The target is a glutathione peroxidase from a seed plant (Spermatophyta).

Target sequence: MAAASSATSVHDFTVKDASGKDVDLSVYKGKVLLIVNVASQCGLTNSNYTELSQLYPKYKDQGFEILAFPCNQFGGQEPGTNDEIVQFACTRFKAEYPIFDKVDVNGNNVSPLYKFLKSSKGGFFGDSIKWNFSKFLVDKEGHVVDRYAPTTSPMSIEKDIKKLL

Starting minibinder sequence: DEEDEEKVSEREAQELVDEADEMKEQIRELLRNGKIKVSAEKLAKAERIMERIVEYFKRKLDSGYFNIKYLERLFIRLFKLLF

The two are predicted to dock like this:
């Protein structure tokens, strides 16, 4: 049954961290968020993780956060356990931002967060996530303000992040 | 398929064209800089898909009726080839 109201902010959601512990996203109130579905075995993996690790240190102390969600739905390119995924990102690319529990971003078992993200900002050519490394930009109030294709490099988003800080 | 087509305004149609063009340029940049590597066979297939996208927009721009799911599938196929 449809509710009289729906979520209006990413802050209304709870997700699981890499160890399976609940994280209430209200802890990110006041921060600009870049939310990215990630994969370890994609042709886009090296460039995206490299640039995320360039972007994050520049702005993390100014209220910027990256929330990375592993997803295996595109080509099976994220088959590892959460521990393997975190170790890969941290040792190869010095990822210091949170990497969460693996999720579905499309289909019947879609993460409630991703269902909200997609409904808040339609993607190019429909609202489904098209591939690994799709990005959503979220303002300090938790509203989705923009969405970026897999082909958009993280560093090209820097200008938009600065406007929201 | 005309059952799945959506009417979009002239402004929205131009935004779709601009987004598609931007994405194609982003793909070319990734290839040029060596950030992705694909076989010559996969590259030829990817170029044919990009041509189909351009031709689709040319045919549909005047009417403003677009099959968004068809465009979605073309870009997903392109991503499967390249990434």
């Amino acid at each position: 049954m449809a509710a009289a109201s729906s979520a209006t902010s990413v802050h209304d959601f709870t997700v699981k961290d890499a160890s399976g512990k609940d994280v209430d996203l209200s802890v990110y109130k006041g921060k600009v968020l870049l939310i990215v579905n990630v994969a370890s075995q994609c042709g886009l993996t090296n460039s995206n993780y490299t640039e995320l690790s360039q972007l994050y240190p520049k702005y993390k102390d100014q209220g910027f956060e990256i929330l990375a969600f592993p997803c295996n739905q595109f080509g099976g390119q994220e088959p590892g356990t959460n521990d393997e995924i975190v170790q890969f990102a941290c040792t190869r690319f010095k990822a210091e931002y949170p990497i969460f529990d693996k999720v579905d971003v499309n289909g019947n078992n879609v993460s409630p967060l991703y269902k909200f993200l997609k409904s808040s900002k339609g993607g190019f050519f429909g609202d489904s996530i098209k591939w690994n490394f799709s990005k959503f930009l979220v303002d300090k109030e938790g509203h989705v303000v923009d969405r970026y294709a897999p082909t958009t490099s993280p560093m090209s988003i820097e200008k938009d992040i600065k406007k929201l800080l | 398929d005309e059952e799945d087509e959506e009417k979009v305004s002239e402004r929205e149609a131009q935004e779709l064209v601009d987004e598609a063009d931007e994405m194609k340029e982003q793909i070319r940049e990734l290839l040029r800089n060596g950030k992705i590597k694909v076989s010559a066979e996969k590259l030829a297939k990817a170029e044919r898909i990009m041509e189909r996208i351009v031709e689709y927009f040319k045919r549909k721009l005047d009417s403003g009726y677009f099959n968004i799911k068809y465009l979605e599938r073309l870009f997903i196929r392109l991503f499967k080839l390249l990434f």

All structures and binding outcomes described here were predicted by computer, not measured.

## Design 1: F57L and F83W

With F57L and F83W in the binder, predicted binding worsened greatly, and the starting design remained the current lead. The binder's terminal Phe83 had rested against target Leu44, Trp131 and Thr151, with backbone hydrogen bonds to Gly43 and Gln77. Tryptophan kept all of these, and binder Leu57 reached target Phe125. However, in the binder's first helix, Ile27 and Leu30 lost target Thr151, and Gln26 lost its hydrogen bond to target Thr152. The larger ring may have pushed that helix away.

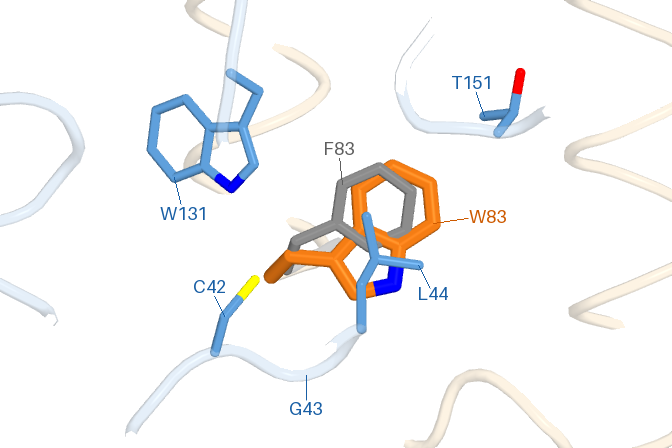
F83W, with the old side chain in gray, the new one in orange, and target residues including Leu44, Trp131 and Thr151 in blue. Dashes in these pictures mark polar contacts in a single prediction; some don't hold up in repeat predictions, and the text doesn't count them.

## Design 2: L16M and F57L

When L16M and F57L were modeled, the complex was stabilized, and this design became the current lead. In the binder's first helix, Met16 kept leucine's contact with target Phe125. In its second, Leu57 touched the same ring, where Phe57 had had no steady partner. Binder Glu15 and Glu19 also gained contacts with target Phe124 and Phe125, respectively. Aliphatic side chains may fit well around these rings, though neither mutation was tested alone. Because F57L appeared in both designs, F83W was the likelier cause of the earlier loss.

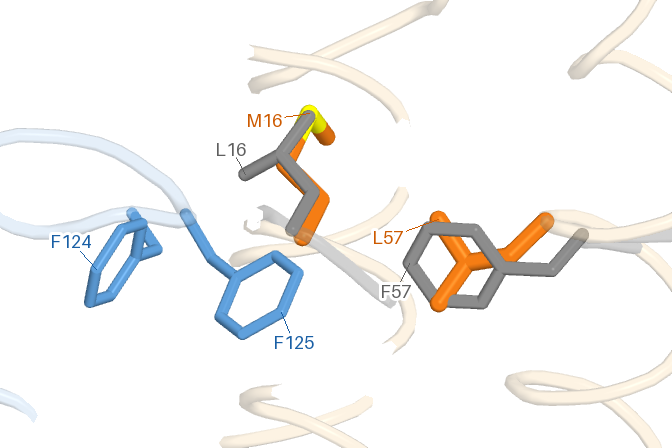
L16M and F57L beside target Phe124 and Phe125.

## Design 3: K35H and E72H

The variant carrying K35H and E72H showed essentially unchanged predicted binding and was not carried forward. In a binder loop, His35 stayed against target Ser47 but lost lysine's salt bridge to Glu51. In the third helix, binder Glu72 had formed a salt bridge with target Lys130 and hydrogen bonds to Asp127 and Ser128. Histidine replaced these with a hydrogen bond to Lys130. Neither salt bridge appeared essential in this combination.

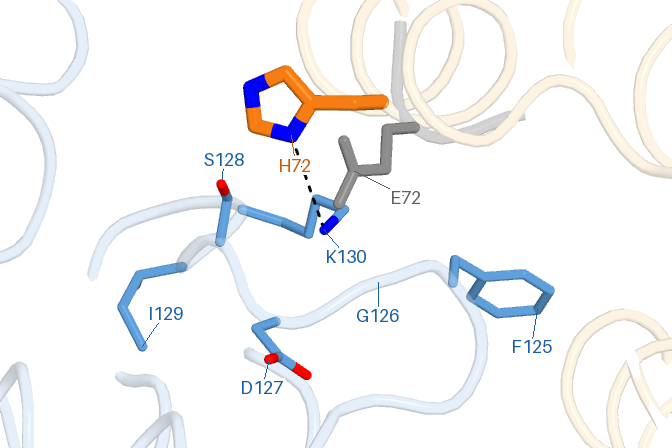
E72H beside the target loop from Phe125 to Lys130.

## Design 4: E15L, L57M and F75L

The combination of E15L, L57M and F75L was classed as neutral for predicted affinity, so the current lead stood. Binder Leu15 lost glutamate's contact with target Phe124, while binder Met57 stayed against target Phe125. In the binder's third helix, Leu75 kept phenylalanine's contact with target Phe125 and added Phe124 and Lys130. The packing around the target's paired rings seemed to accept several hydrophobic arrangements, although gains and losses could also have canceled.

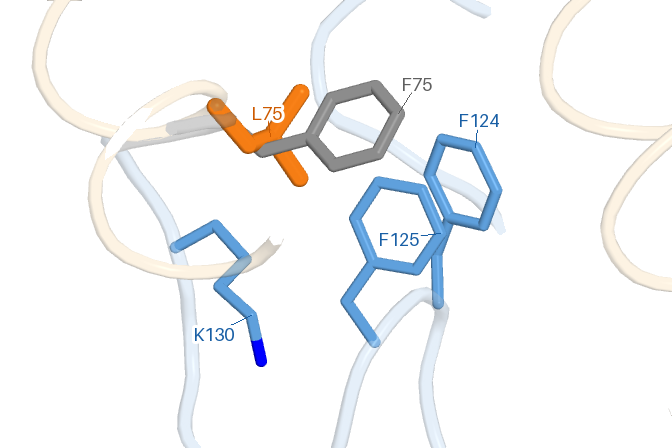
F75L with target Phe124, Phe125 and Lys130.

## Design 5: I27K and K35Y

Against the current lead, I27K and K35Y were predicted to make a poorer binder, and both were dropped. Binder Ile27 had lain against target Thr151, whereas lysine found no steady contact. Binder Tyr35 kept target Ser47 but gave up the salt bridge to Glu51. Since design 3 had lost that bridge without a net penalty, suspicion fell more on I27K, which put a charge where a nonpolar side chain had met the threonine.

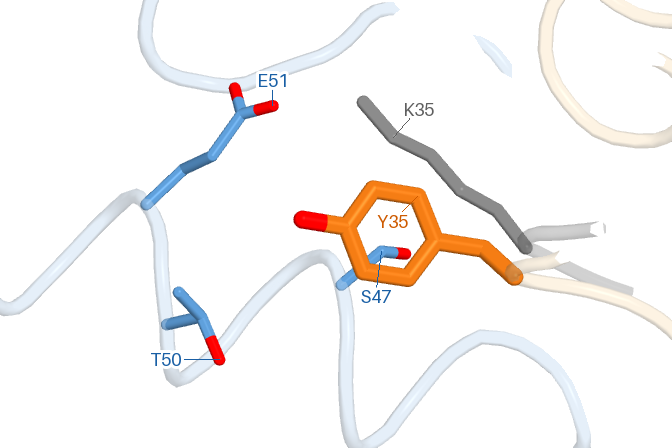
K35Y near target Ser47, Thr50 and Glu51.

## Design 6: E19P and F79S

Introducing E19P and F79S sharply decreased predicted affinity, and neither was kept. In the binder's third helix, Phe79 had spanned target Lys130, Trp131 and Pro150, but the small, polar serine reached only Trp131. Binder Pro19 retained target Phe124 and lost Phe125. Removing a broad aromatic surface was a plausible cause. So was placing proline, which cannot donate a backbone hydrogen bond, inside the first helix.

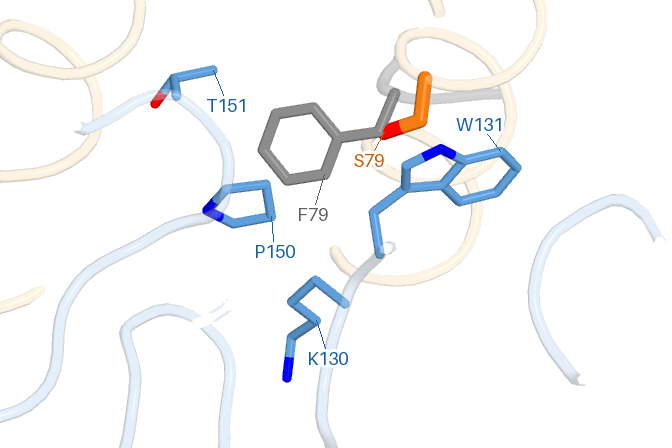
F79S with target Lys130, Trp131, Pro150 and Thr151.

## Design 7: E19Q, I68V and F83A

The computed verdict on E19Q, I68V and F83A was much weaker binding, leaving the current lead in place. Binder Ala83 preserved the backbone hydrogen bonds to target Gly43 and Gln77 and still touched Trp131, but no longer reached Leu44 or Thr151. Binder Gln19 lost target Phe125, and the shorter Val68 in the binder's third helix only grazed that ring. Packing thinned in both regions, and the backbone bonds apparently could not compensate.

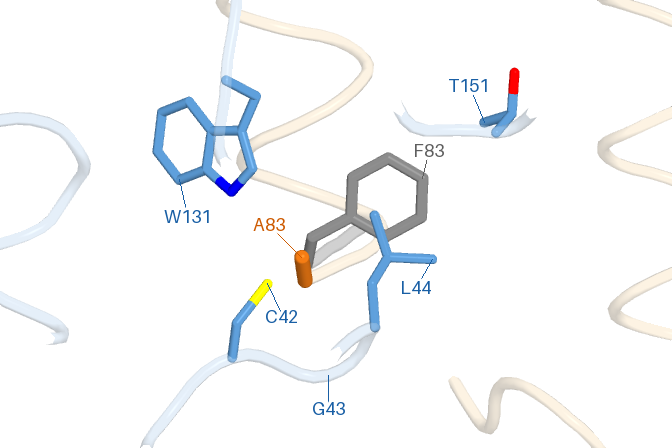
F83A among target Gly43, Leu44, Trp131 and Thr151.

## Design 8: L30E and F83T

When L30E and F83T were modeled, the complex was strongly destabilized, and the pair was set aside. Binder Thr83 touched target Cys42, Leu44 and Trp131 and hydrogen-bonded to the last, but lost Thr151 and Gln77. Binder Glu30, like the leucine before it, made only glancing contact, and binder Gln26 lost its hold on target Thr151. The new hydrogen bond probably did not replace a phenyl ring's packing, though the added charge at position 30 may also have cost something.

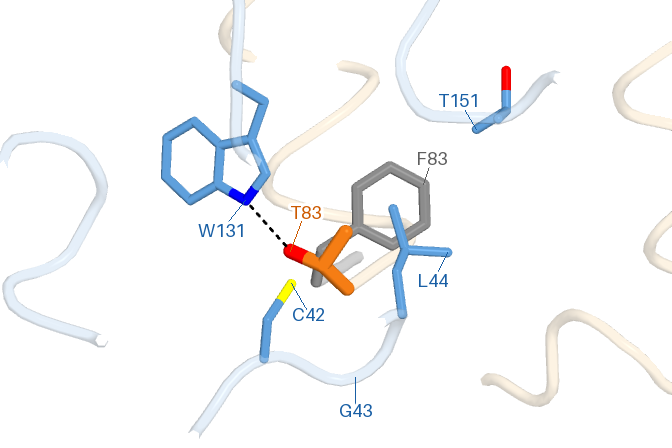
F83T with target Cys42, Leu44, Trp131 and Thr151.

## Design 9: E15R, I27K and I36R

The E15R, I27K and I36R variant showed greatly reduced predicted binding and was not retained. Binder Arg15 stayed on target Phe124 and added a salt bridge to Asp146 and a hydrogen bond to the backbone of Arg147. Yet binder Lys27 again lost target Thr151, and Arg36 in the binder's loop lost isoleucine's light contact with target Gly43 and Leu44. The hydrogen bonds from binder Gln26 to target Thr151 and Thr152 also disappeared. Replacing both isoleucines with charged residues probably outweighed any benefit from the new bridge.

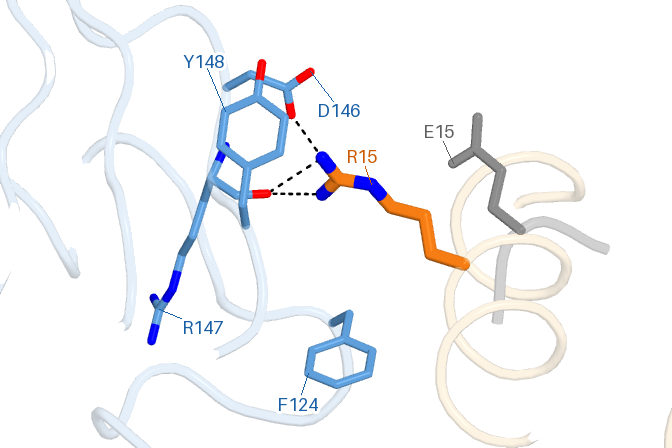
E15R near target Phe124, Asp146 and Arg147, with the old binder laid onto the new pose.

## Design 10: Q26K and F75S

The Q26K and F75S mutant was predicted to be affinity-neutral, and the current lead was kept. Binder Lys26 still touched target Thr151 and hydrogen-bonded to Thr152, but lost glutamine's bond to Thr151. Binder Ser75 only brushed target Phe124 and Phe125, while binder Met23 and Ile53 gained contacts with those rings. These neighbors may have made up for the missing bulk, which would explain why Phe75 appeared dispensable here.

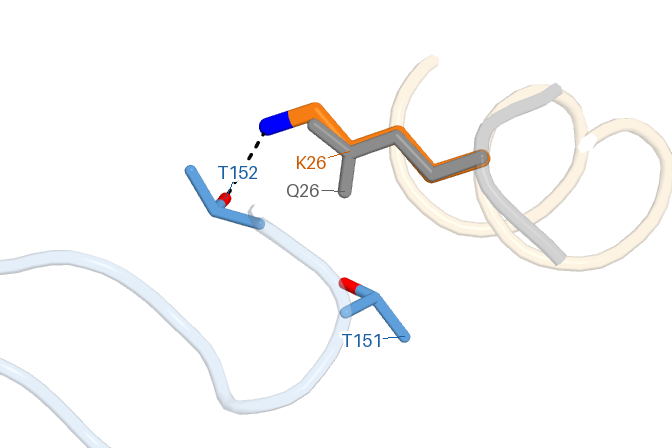
Q26K beside target Thr151 and Thr152.

## Design 11: K80N and F83M

Compared with the current lead, K80N and F83M were predicted to give a poorer binder and were not adopted. In the binder's third helix, Asn80 touched target Trp131 as lysine had. Binder Met83 kept target Leu44, Trp131 and the backbone bond to Gly43, but lost Thr151 and the bond to Gln77. The visible losses lay at position 83, suggesting that a flexible hydrophobic chain only partly replaced the ring, although K80N could have contributed.

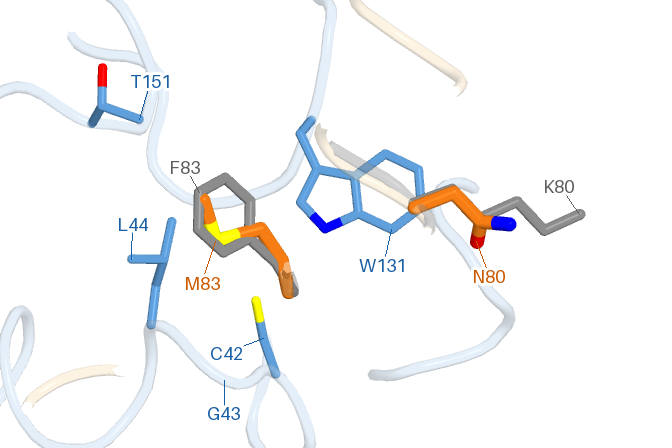
F83M and K80N with target Gly43, Leu44, Trp131 and Thr151.

## Design 12: L57F and F79Y

Introducing L57F and F79Y lowered predicted affinity, so the current lead stood. The restored binder Phe57 touched target Phe125 as leucine had, and binder Tyr79 kept phenylalanine's contacts with target Lys130, Trp131 and Pro150. The only loss was a hydrogen bond from binder Glu72 to target Ser128, which design 3 had managed without. The contacts therefore did not explain the decline, and either the reversion or the added hydroxyl could have been responsible.

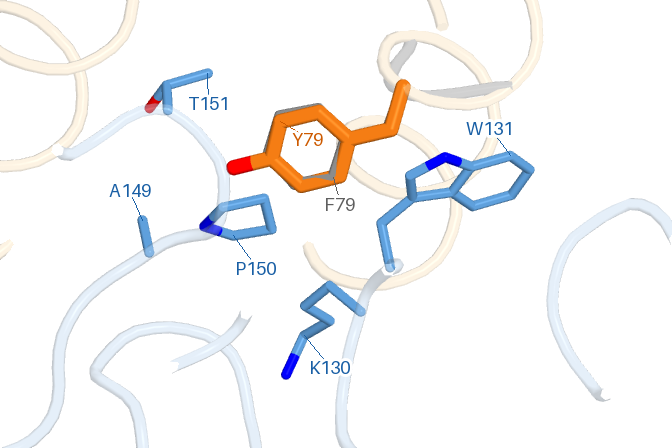
F79Y beside target Lys130, Trp131 and Pro150.

## Design 13: M23I, Q26E and K80R

With M23I, Q26E and K80R in the binder, predicted binding improved, and all three joined L16M and F57L in the current lead. Binder Ile23 met target Ala149, where methionine had met Thr151. Binder Glu26 kept the hydrogen bonds to target Thr151 and Thr152 and now lay against both residues. Binder Arg80 stayed on target Trp131, and binder Leu30 settled against target Leu44.

A carboxylate is a good acceptor for threonine hydroxyls, isoleucine suits a small nonpolar neighbor, and arginine offers a flat, charged group to an aromatic ring. Any of these could have helped, but their effects were not separated.

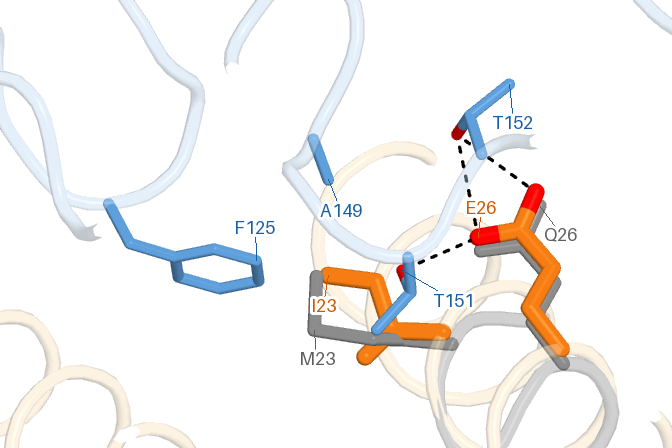
Q26E and M23I with target Phe125, Ala149, Thr151 and Thr152.

## Design 14: I27T, I36V and E55D

Modeling I27T, I36V and E55D gave a far less favorable complex, and none was kept. The binder could not be placed reliably on the target, so its new contacts were unknown. Beforehand, binder Ile27 had touched target Thr151, binder Ile36 had skimmed target Gly43 and Leu44, and Glu55 in the binder's second helix had had no steady partner. Lost hydrophobicity at position 27 or aspartate's weaker tendency to form helices were possible causes.

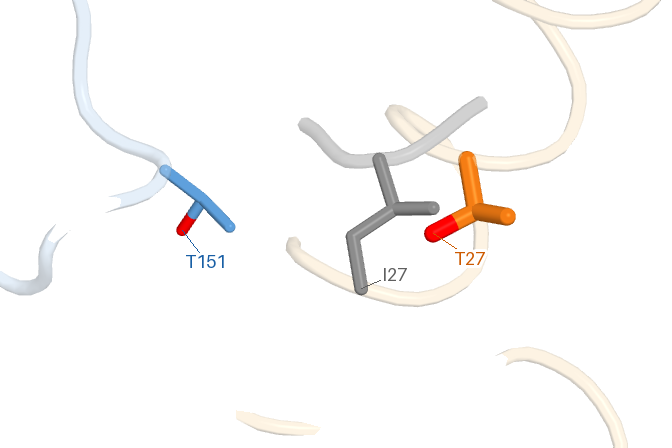
I27T near target Thr151, with the variant laid onto the earlier design's pose.

## Design 15: K45E and L61Y

The K45E and L61Y variant showed about the same predicted binding as the current lead and did not replace it. Both positions lay in the binder's second helix, and neither made steady contact with the target before or after mutation. That probably explained why a charge reversal and a larger aromatic side chain together made so little difference.

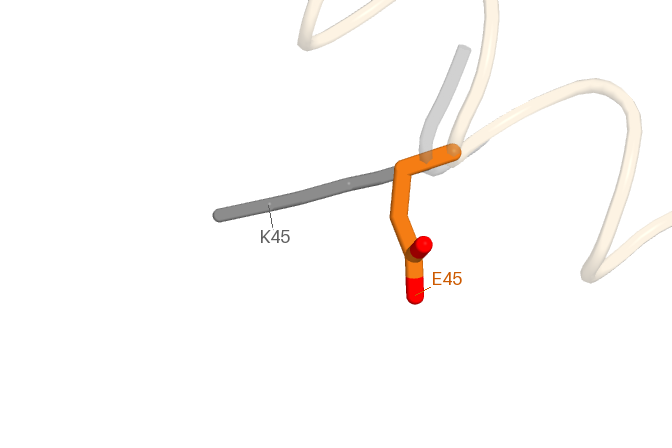
K45E, with no target residue close enough to be drawn.

## Design 16: R11E and I36V

The pairing of R11E and I36V was classed as neutral for computed affinity and was not carried forward. Position 11, in the binder's first helix, had no steady target contact with either charge. Binder Val36 brushed target Gly43 and Leu44 much as isoleucine had. Its tolerance here suggested that the large loss in design 14 owed more to I27T, E55D or the combination than to I36V alone.

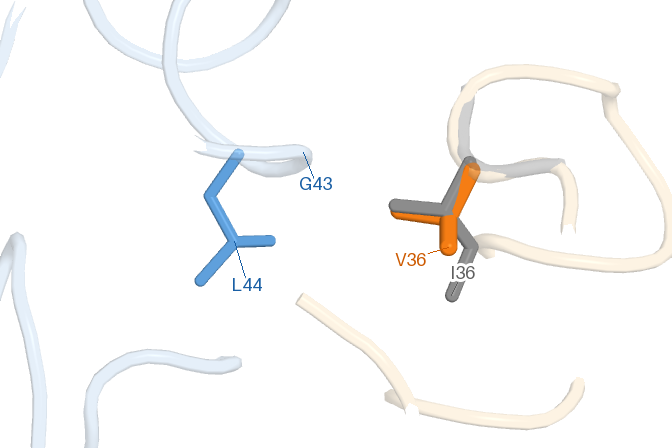
I36V near target Gly43 and Leu44.

## Design 17: E15Q, E72R and F83L

Against the current lead, E15Q, E72R and F83L were predicted to leave a much poorer binder, and all were dropped. Binder Gln15 kept target Phe124. Binder Arg72 bonded to the backbone of target Phe125 but lost the hydrogen bonds to Ser128 and the salt bridge to Lys130, placing a positive charge beside that lysine. Binder Leu83 kept its backbone bonds and its contacts with target Leu44 and Trp131, but lost Thr151. Charge repulsion and the missing ring were both plausible contributors.

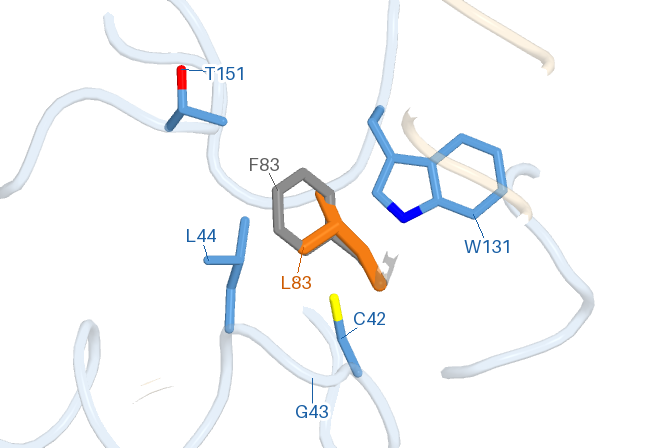
F83L among target Gly43, Leu44, Trp131 and Thr151.

## Design 18: E72L, F75L and R80N

Introducing E72L, F75L and R80N greatly decreased predicted affinity, and the current lead was unchanged. Binder Leu72 still lay against target Lys130 but made none of glutamate's polar bonds. Binder Leu75 made the same contacts as in design 4, where it had been tolerated, and binder Asn80 stayed on target Trp131. Binder Glu15, Glu19 and Leu30 also lost contacts.

Histidine at position 72 had kept a polar bond to target Lys130, whereas arginine and leucine had not, so that bond may matter. However, asparagine at position 80 had also accompanied a loss in design 11 and could share the blame.

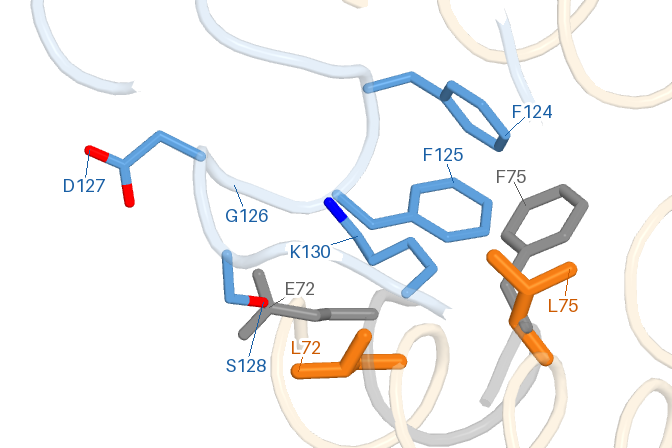
E72L and F75L beside target Phe124, Phe125, Ser128 and Lys130.

## The final design and what the target favors

Design 13 was the best overall. It carried L16M, M23I, Q26E, F57L and K80R, had a confidently modeled interface, and was predicted to bind far better than the starting design.

Final sequence: DEEDEEKVSEREAQEMVDEADEIKEEIRELLRNGKIKVSAEKLAKAERIMERIVEYLKRKLDSGYFNIKYLERLFIRLFRLLF

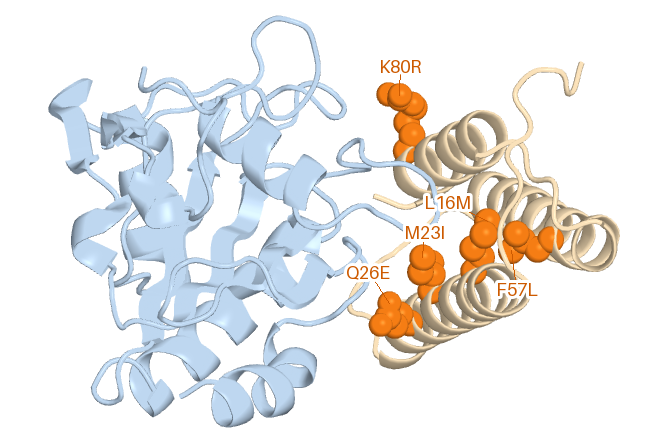
The final complex, with the target in pale blue, the binder in pale orange and the side chains that differ from the start as orange spheres.

Every design combined mutations, so the preferences at single positions are inferences. The predictions most consistently favored phenylalanine at binder position 83, against target Leu44, Trp131 and Thr151. Every design with tryptophan, alanine, threonine, methionine or leucine there fared worse. They also favored binder Phe79 over serine or tyrosine beside target Lys130, Trp131 and Pro150, and arginine or lysine over asparagine at position 80.

Around target Phe124 and Phe125, the predictions favored a hydrophobic cluster of binder Met16, Leu57, Ile68, Leu71 and Phe75, with some latitude at 57 and 75. Along target Ala149 to Thr152, they favored binder Ile23, Ile27 and Leu30, with a hydrogen-bonding side chain at 26, glutamate in the best design. At binder position 72, they favored a polar partner for target Lys130, with glutamate retained and histidine tolerated.

Binder positions 11, 45 and 61 appeared to matter little. The predictions argued against lysine or threonine at 27, arginine or leucine at 72, proline at 19, and above all against giving up the terminal phenylalanine.